Q: The target is glucosyl-3-phosphoglycerate synthase from Alicyclobacillaceae, and the binder is a nanobody.

The target sequence is: MAPESHNCEGGQRPVKVCVLIPAWNEADRIDQTILAVRTLDIVDEIWVIDDGSTDDTYRVSMEAGARVIRHSTNYGKGAALYSGMLVADADIVVFLDADLCETAVECEKLIRPLLEDRCDMTIGQLPKPLKGGFGLVKNFARGGIRKLGGIEVQAPLSGQRALNRRVLDAIGNLGSGYGVEVGMTIDAARKGMRLLEVEVNMKNREYGRDLRGFVHRGKQLIQIARVLLSRWQMR

The starting nanobody is: EVQLVESGGGLVQPGGSLTLSCAASGFAVSEANMAWYRQAPGKKRELVAYIADTGETDYMKSVKGRFTISRDNAKNSVYLQMNSLRAEDTAVYYCAANVPRTAQFYWGQGTLVTVSS

Predicted complex (target, then binder):
């Protein structure tokens, strides 16, 4: 073929990486999270999904350099992630919590295995909480994933994940709360996707717990149970 | 039960205009984030424009100022007005929807736009 000297200037990088940050009333921490991610050369775009915040989350996110899609009301984490997936024009999508602050830089460890084609999804294993967590919700999720997805995962509730396009196209209705993470894991596993858990030194608001966490954990158990029931009915 | 049906594609000369339509059923477009994607032969699918459930819009850099996304809640439809068309706009255009209330994502079948002399 004659014109091999022709160079396609301005071509896309081989792999585009987009970070999606679902947020609801996170104005106090989201800028630190965004700025930390912006230090990473491998990240091409940052989208915040402002899930109907009533504080300055929208303005703070924009000023920190993220693109933002807003919901008219709070629809929940699953809805926020799906809205982010609508606008994420990328080969790799990274889900990060809004409150990671400077520790968000650890997402590079989630991205690298996908760039190296060692897996289709990474799941971030966060350090154990200093105050000690109640493992009931985690163990329920692990059991459900084992039974319905046929795999063992140590960090089933981690919202810190990176996914390639194959996984993004494969996952179904994610539900809400921690059901999002559980459903995503089961759906990916059922489709034969390669999952890899990666240790990350990240801290978020759930890193420590107090007594109010019992009410919150009960709601999470219900959300997980709904997702498990849904996947059981699709067997 | 949810369906997105695109129409309005066709052959047009450079500098010309087309309007794409996406008729939705099974949900209200007023409560959804709606988007147009396109995929040229041998290229990756790319986001062209979106309109959020809030009514906010955004566009890819190369079409900003030339394309306009809009919706008509009474007809439960979303439109992409494409002006000043260029050869690089040739692609199959897909309507996509995200319904936040149900956490559901839907795609249309696509409509072909060819910009050629």
């Amino acid at each position: 073929m004659a014109p091999e000297s022709h160079n396609c200037e301005g071509g896309q990088r081989p792999v585009k990486v987009c970070v999606l940050i679902p947020a609801w009333n996170e104005a106090d921490r989201i800028d630190q999270t965004i700025l930390a991610v912006r230090t990473l050369d491998i990240v091409d775009e940052i989208w915040v999904i402002d899930d109907g915040s009533t504080d300055d989350t929208y303005r703070v996110s924009m000023e920190a350099g993220a693109r933002v899609i807003r919901h008219s009301t709070n629809y929940g984490k699953g809805a926020a992630l799906y809205s982010g997936m609508l606008v994420a024009d990328a080969d790799i999508v990274v889900f990060l919590d809004a409150d990671l602050c400077e520790t968000a830089v650890e997402c590079e460890k989630l991205i690298r295995p996908l760039l190296e084609d060692r897996c289709d999804m990474t799941i971030g294993q966060l350090p154990k909480p200093l105050k000690g967590g109640f493992g009931l919700v985690k163990n329920f999720a692990r059991g459900g994933i084992r039974k319905l997805g046929g795999i063992e995962v140590q960090a089933p509730l981690s919202g810190q994940r990176a996914l390639n396009r194959r996984v993004l196209d494969a996952i179904g209705n994610l539900g809400s709360g921690y059901g999002v993470e559980v459903g995503m894991t089961i759906d990916a596993a059922r489709k034969g996707m390669r999952l890899l858990e990666v240790e990350v030194n990240m801290k978020n608001r759930e890193y420590g717990r107090d007594l109010r966490g019992f009410v919150h954990r009960g709601k999470q158990l219900i959300q997980i149970a709904r997702v498990l029931l849904s996947r059981w009915q699709m067997r | 039960e949810v369906q997105l049906v695109e129409s309005g594609g066709g052959l047009v000369q450079p500098g010309g205009s087309l309007t794409l339509s996406c008729a939705a059923s099974g949900f209200a477009v007023s409560e959804a984030n709606m988007a147009w994607y396109r995929q040229a032969p041998g290229k990756k699918r790319e986001l062209v424009a979106y309109i959020a459930d809030t009514g906010e819009t955004d566009y890819m850099k190369s079409v900003k100022g030339r394309f306009t996304i809009s919706r008509d809640n009474a007809k439960n439809s979303v439109y992409l007005q494409m002006n000043s068309l260029r050869a690089e706009d040739t692609a199959v255009y897909y309507c996509a929807a995200n319904v936040p209330r149900t956490a559901q994502f839907y795609w249309g079948q696509g409509t072909l736009v060819t910009v050629s002399s």

What is the site like?

A: On the target, a helical face carrying A79, Y82, S83, L86 and V87 adjoins strand residues I69 and R70 and loop residues H71, S72 and Y75. Numbering is sequential along each chain, with no antibody scheme. All structures and changes in binding here are computed, not measured.

Q: How does the nanobody fare with Y to R at position 50, E to L at position 56 and A to F at position 103?

A: It underperforms badly in silico. In the starting binder, Y50 rests against target W47, I69 and V87, E56 forms a salt bridge with target R70, and A103 meets target A79. The variant cannot be placed reliably, so its contacts are unknown and no single mutation takes the blame.

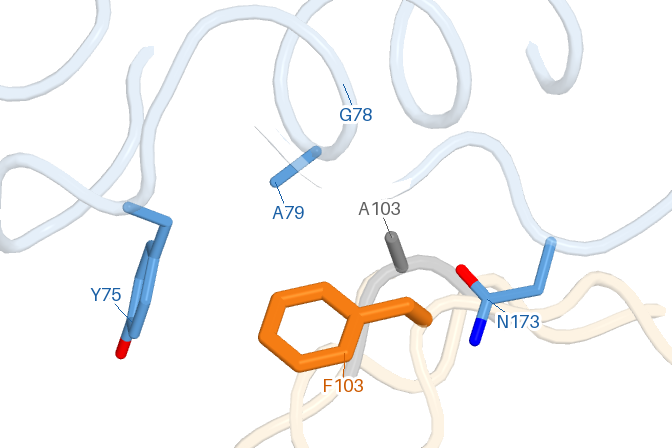
A to F at position 103, overlaid on the starting pose near target Y75, G78 and A79, with the old side chain gray, the new orange and the target blue. Only one of the repeated predictions is pictured each time, with dashes for its possible hydrogen bonds; the description keeps to bonds found in a majority of the models.

Q: What about F to Y at position 105, in CDR3?

A: It is predicted to be tolerated, without benefit, and is not kept. Phenylalanine touches target Y82 and L86, while tyrosine retains only Y82. Elsewhere, binder K44 gains contact with target R13.

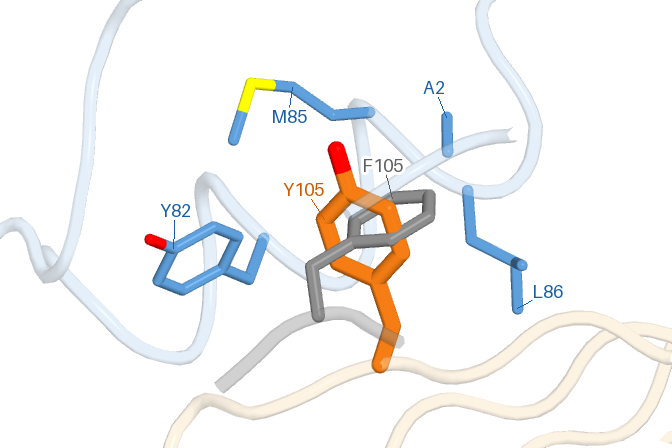
F to Y at position 105, beside target Y82, M85 and L86.

Q: And N to Y at position 98, also in CDR3?

A: That is expected to reduce affinity. Asparagine lies against target Y82, S83 and L86 and hydrogen-bonds to S83. Tyrosine reaches target A79 but gives up L86 and the hydrogen bond, which suggests that a small polar group suits this spot.

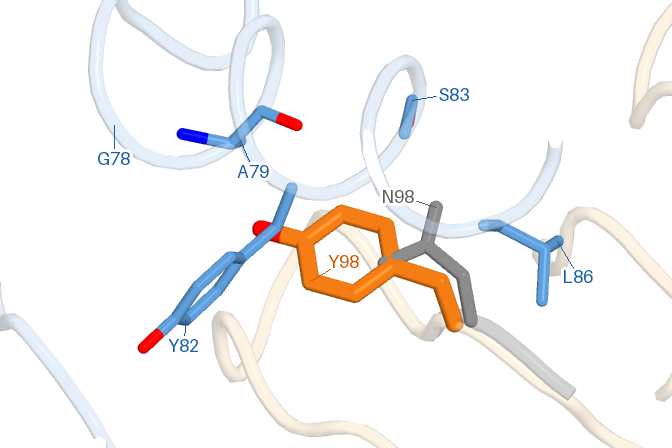
N to Y at position 98, facing target A79, Y82 and S83.

Q: What does A to L at position 52 do?

A: This design outperforms the start by a wide margin in silico and becomes the parent sequence, on which further mutations are made. Both side chains contact target I69 from CDR2, but the larger leucine probably covers that hydrophobic residue more fully. The gain comes despite binder T54 losing contact with target S72.

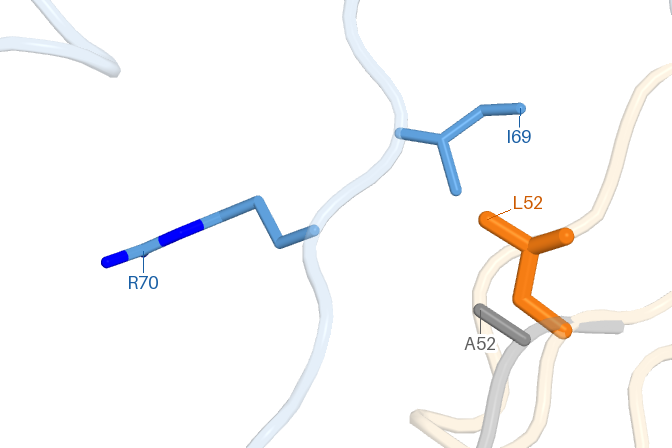
A to L at position 52, next to target I69 and R70.

Q: How about T to Q at position 54, A to Y at position 96 and F to M at position 105?

A: The combination scores below the parent sequence. Binder positions 54 and 96, previously at the edge of contact, now meet target S72 and L86 respectively. Methionine keeps target Y82, trades L86 for G172 and makes a backbone hydrogen bond to N173. However, the binder's framework Y37 loses its hydrogen bond to the target L86 backbone, and its L47 leaves target V87. These losses may outweigh the gains, though the responsible mutation is unclear.

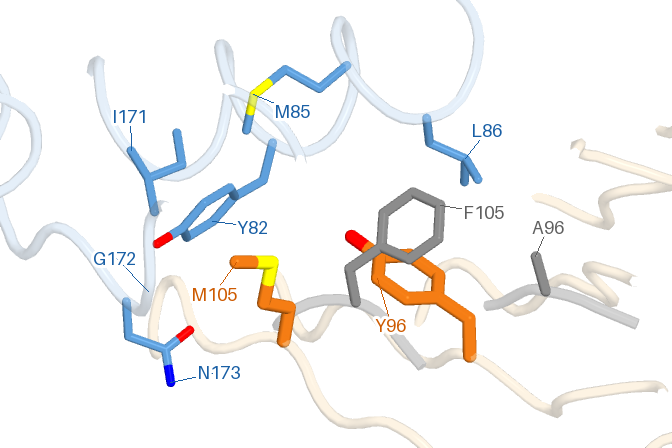
F to M at position 105 and A to Y at position 96, with target Y82, L86, G172 and N173.

Q: What happens with D to L at position 53, E to S at position 56 and A to Y at position 103?

A: This is expected to be a much weaker binder. The two CDR2 positions, which only graze target R70 and V68 in the parent sequence, have no stable contact afterward. Tyrosine keeps target A79, adds G78 and hydrogen-bonds to the Y75 backbone. The contacts do not explain so large a drop.

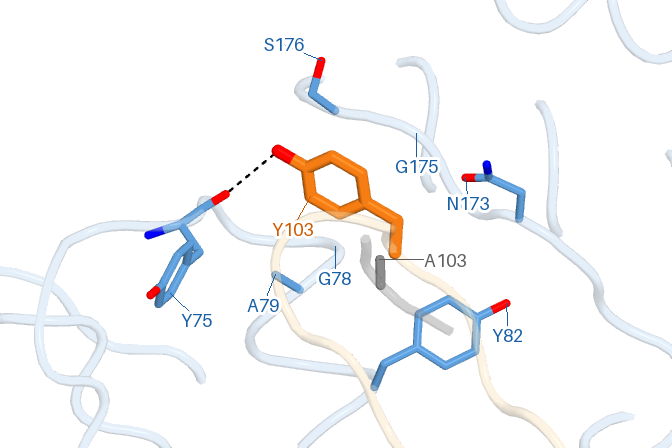
A to Y at position 103, among target Y75, G78 and A79.

Q: And N to V at position 33, in CDR1?

A: It scores about level with the parent sequence, which stays unchanged. Asparagine just brushes target S83 and L86, whereas valine settles against L86. Binder N98 meanwhile loses its packing against both, so the changes may cancel.

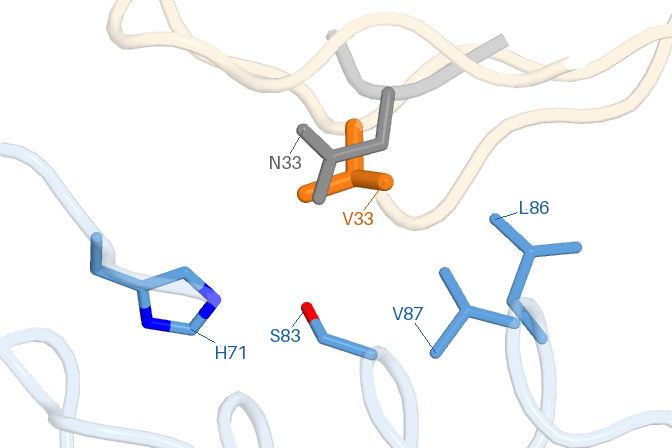
N to V at position 33, near target H71, S83 and L86.

Q: What about N to F at position 98?

A: It is predicted to be severely damaging. Phenylalanine contacts target A79, Y82 and S83 but cannot replace asparagine's hydrogen bond to S83, and binder A103 loses target A79. Both aromatic replacements sacrifice that bond, supporting the inference that it matters, although bulk may also contribute.

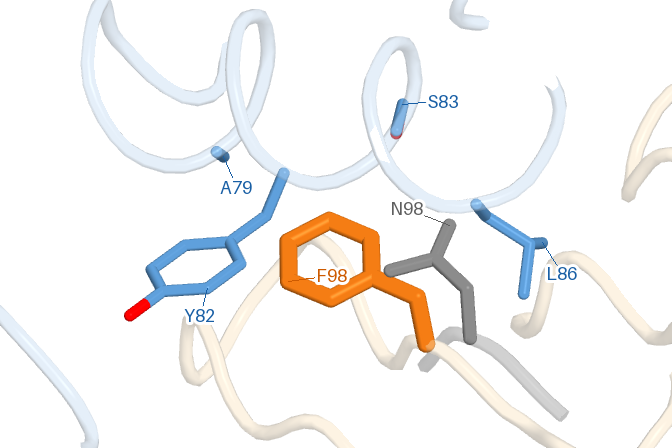
N to F at position 98, facing target A79, Y82, S83 and L86.

Q: How does P to A at position 100 fare?

A: The design underperforms in silico. This CDR3 proline spans target H71 and Y75, while alanine reaches only Y75. It seems too small to cover both rings.

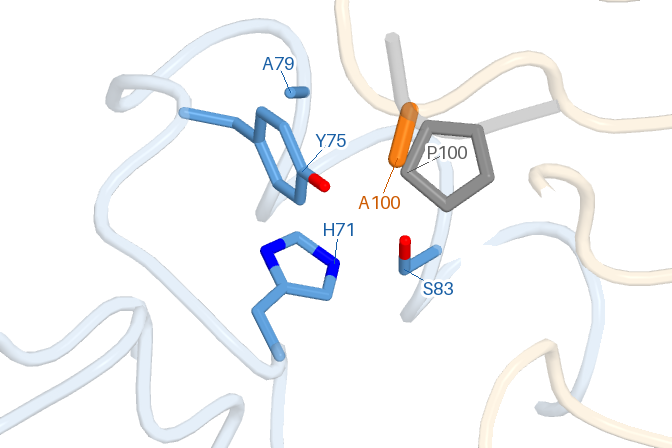
P to A at position 100, beside target H71 and Y75.

Q: What does N to Y at position 33 give?

A: A weaker binder is expected. Where asparagine makes only glancing contact, tyrosine presses against target S83 and L86 and hydrogen-bonds to the R70 backbone. Binder Y50 loses target W47, but that also happens with the tolerated valine, so the contacts leave the cause uncertain.

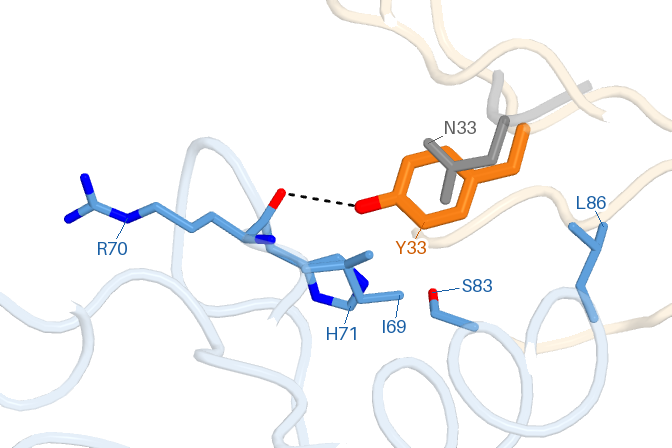
N to Y at position 33, with target R70, S83 and L86.

Q: And A to I at position 103?

A: It scores below the parent sequence. Alanine sits against target A79, and isoleucine adds G78 and Y82. More contact does not help here, perhaps because CDR3 lies too close to the helix to accommodate a branched side chain comfortably.

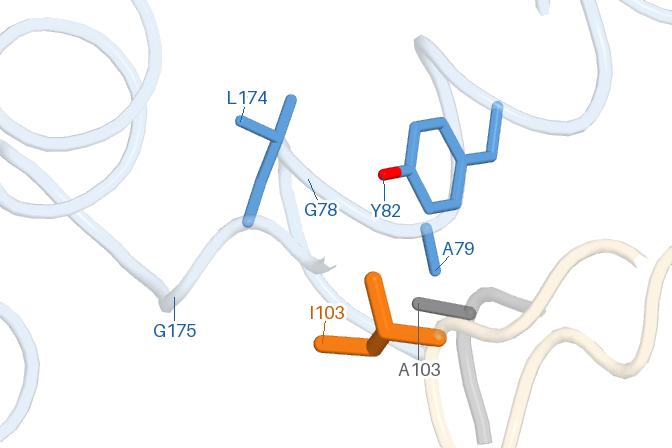
A to I at position 103, against target G78, A79 and Y82.

Q: What about F to I at position 105?

A: This mutation is expected to enhance affinity, and it joins L52 in the parent sequence. Isoleucine preserves phenylalanine's contacts with target Y82 and L86 and adds M85. Its compact, branched shape may fit this hydrophobic patch better than a flat ring.

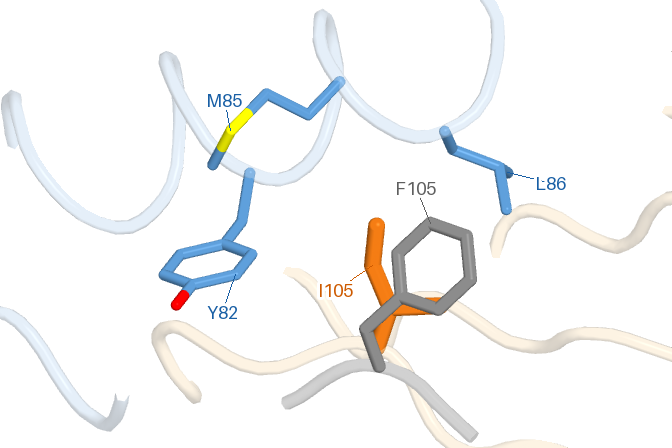
F to I at position 105, beside target Y82, M85 and L86.

Q: How do E to W at position 56, R to D at position 101 and A to H at position 103 fare?

A: Together they underperform in silico. Tryptophan, like glutamate, only skims target V68, and aspartate largely loses arginine's contact with target Y75. Histidine turns alanine's faint contacts into packing on target G78, A79, Y82 and G175, with hydrogen bonds to the A79 and G175 backbones. The loss at Y75 or bulk at binder position 103 could be responsible, but this design cannot separate them.

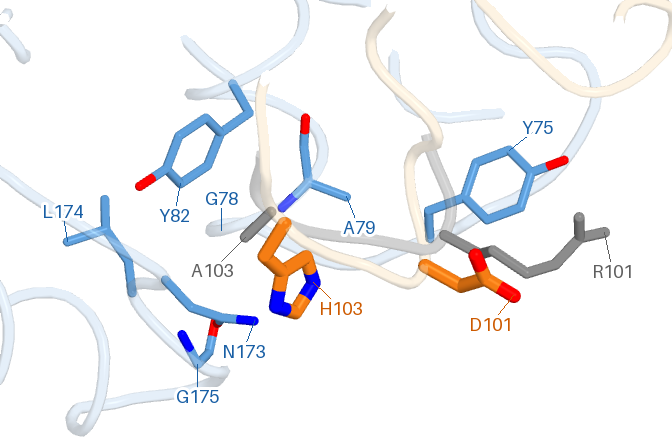
A to H at position 103 and R to D at position 101, near target Y75, A79, Y82 and G175.

Q: And N to V at position 33, A to P at position 96 and P to L at position 100?

A: The set is predicted to be advantageous, and all three enter the parent sequence. Valine gives up the hydrogen bond that asparagine makes to target S83 in this background, leaving light contacts. Proline rests on target L86, which alanine scarcely reaches, and leucine maintains contact with target H71 and Y75. Binder I105 loses target M85. Better hydrophobic coverage overall is plausible, but no single mutation can be credited.

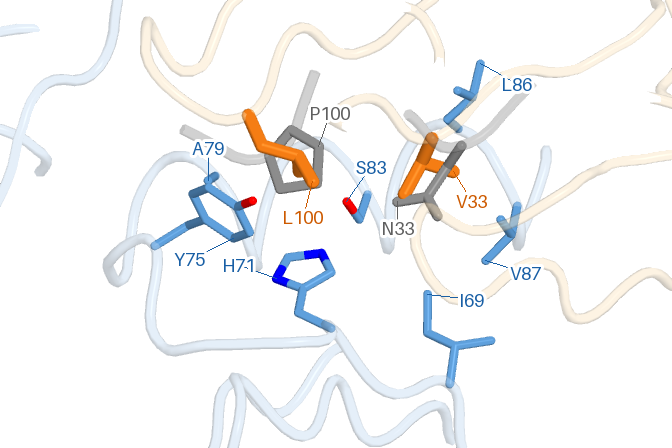
P to L at position 100 and N to V at position 33, with target H71, Y75, S83 and L86.

Q: What about Y to F at position 50?

A: It is predicted to be neutral, so tyrosine stays. Either CDR2 ring lies against target I69 and V87, suggesting that the hydroxyl contributes little.

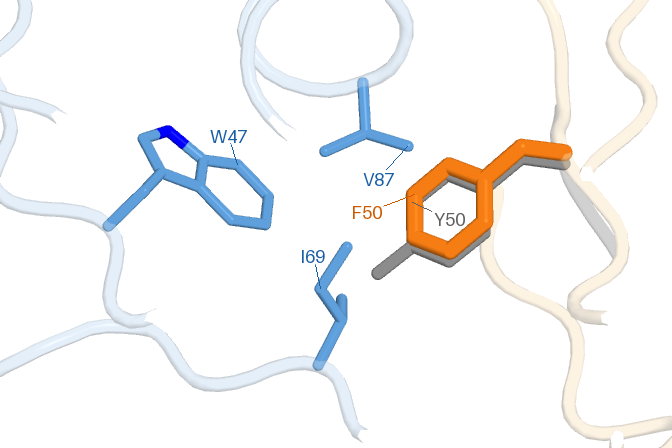
Y to F at position 50, next to target W47, I69 and V87.

Q: Which design ranks best overall?

A: The one carrying V33, L52, P96, L100 and I105. It scores far above the start, and its interface is predicted with confidence.

Its sequence is: EVQLVESGGGLVQPGGSLTLSCAASGFAVSEAVMAWYRQAPGKKRELVAYILDTGETDYMKSVKGRFTISRDNAKNSVYLQMNSLRAEDTAVYYCPANVLRTAQIYWGQGTLVTVSS

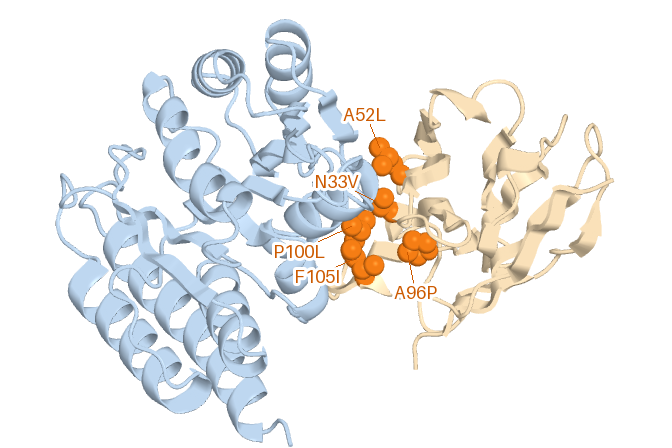
The whole final complex, with the target pale blue, the binder pale orange and side chains that differ from the start as orange spheres.

Q: What does this target want from a binder?

A: The predictions favor well-fitted hydrophobic side chains around a few hydrogen bonds. The clearest preferences are leucine at binder position 52, against target I69, and isoleucine at 105, against target Y82. Binder position 100 appears to need enough nonpolar surface to span target H71 and Y75, while position 50 accepts tyrosine or phenylalanine. Binder A35, Y37 and P96 gather around target L86.

Among polar contacts, the predictions favor keeping binder N98 bonded to target S83, and the best design also retains the bond from binder Y37 to the target L86 backbone. They disfavor aromatic rings at binder position 98, tyrosine at 33, alanine at 100 and isoleucine at 103. Other large residues at 103 appear only in losing combinations, so alanine is the safer choice there.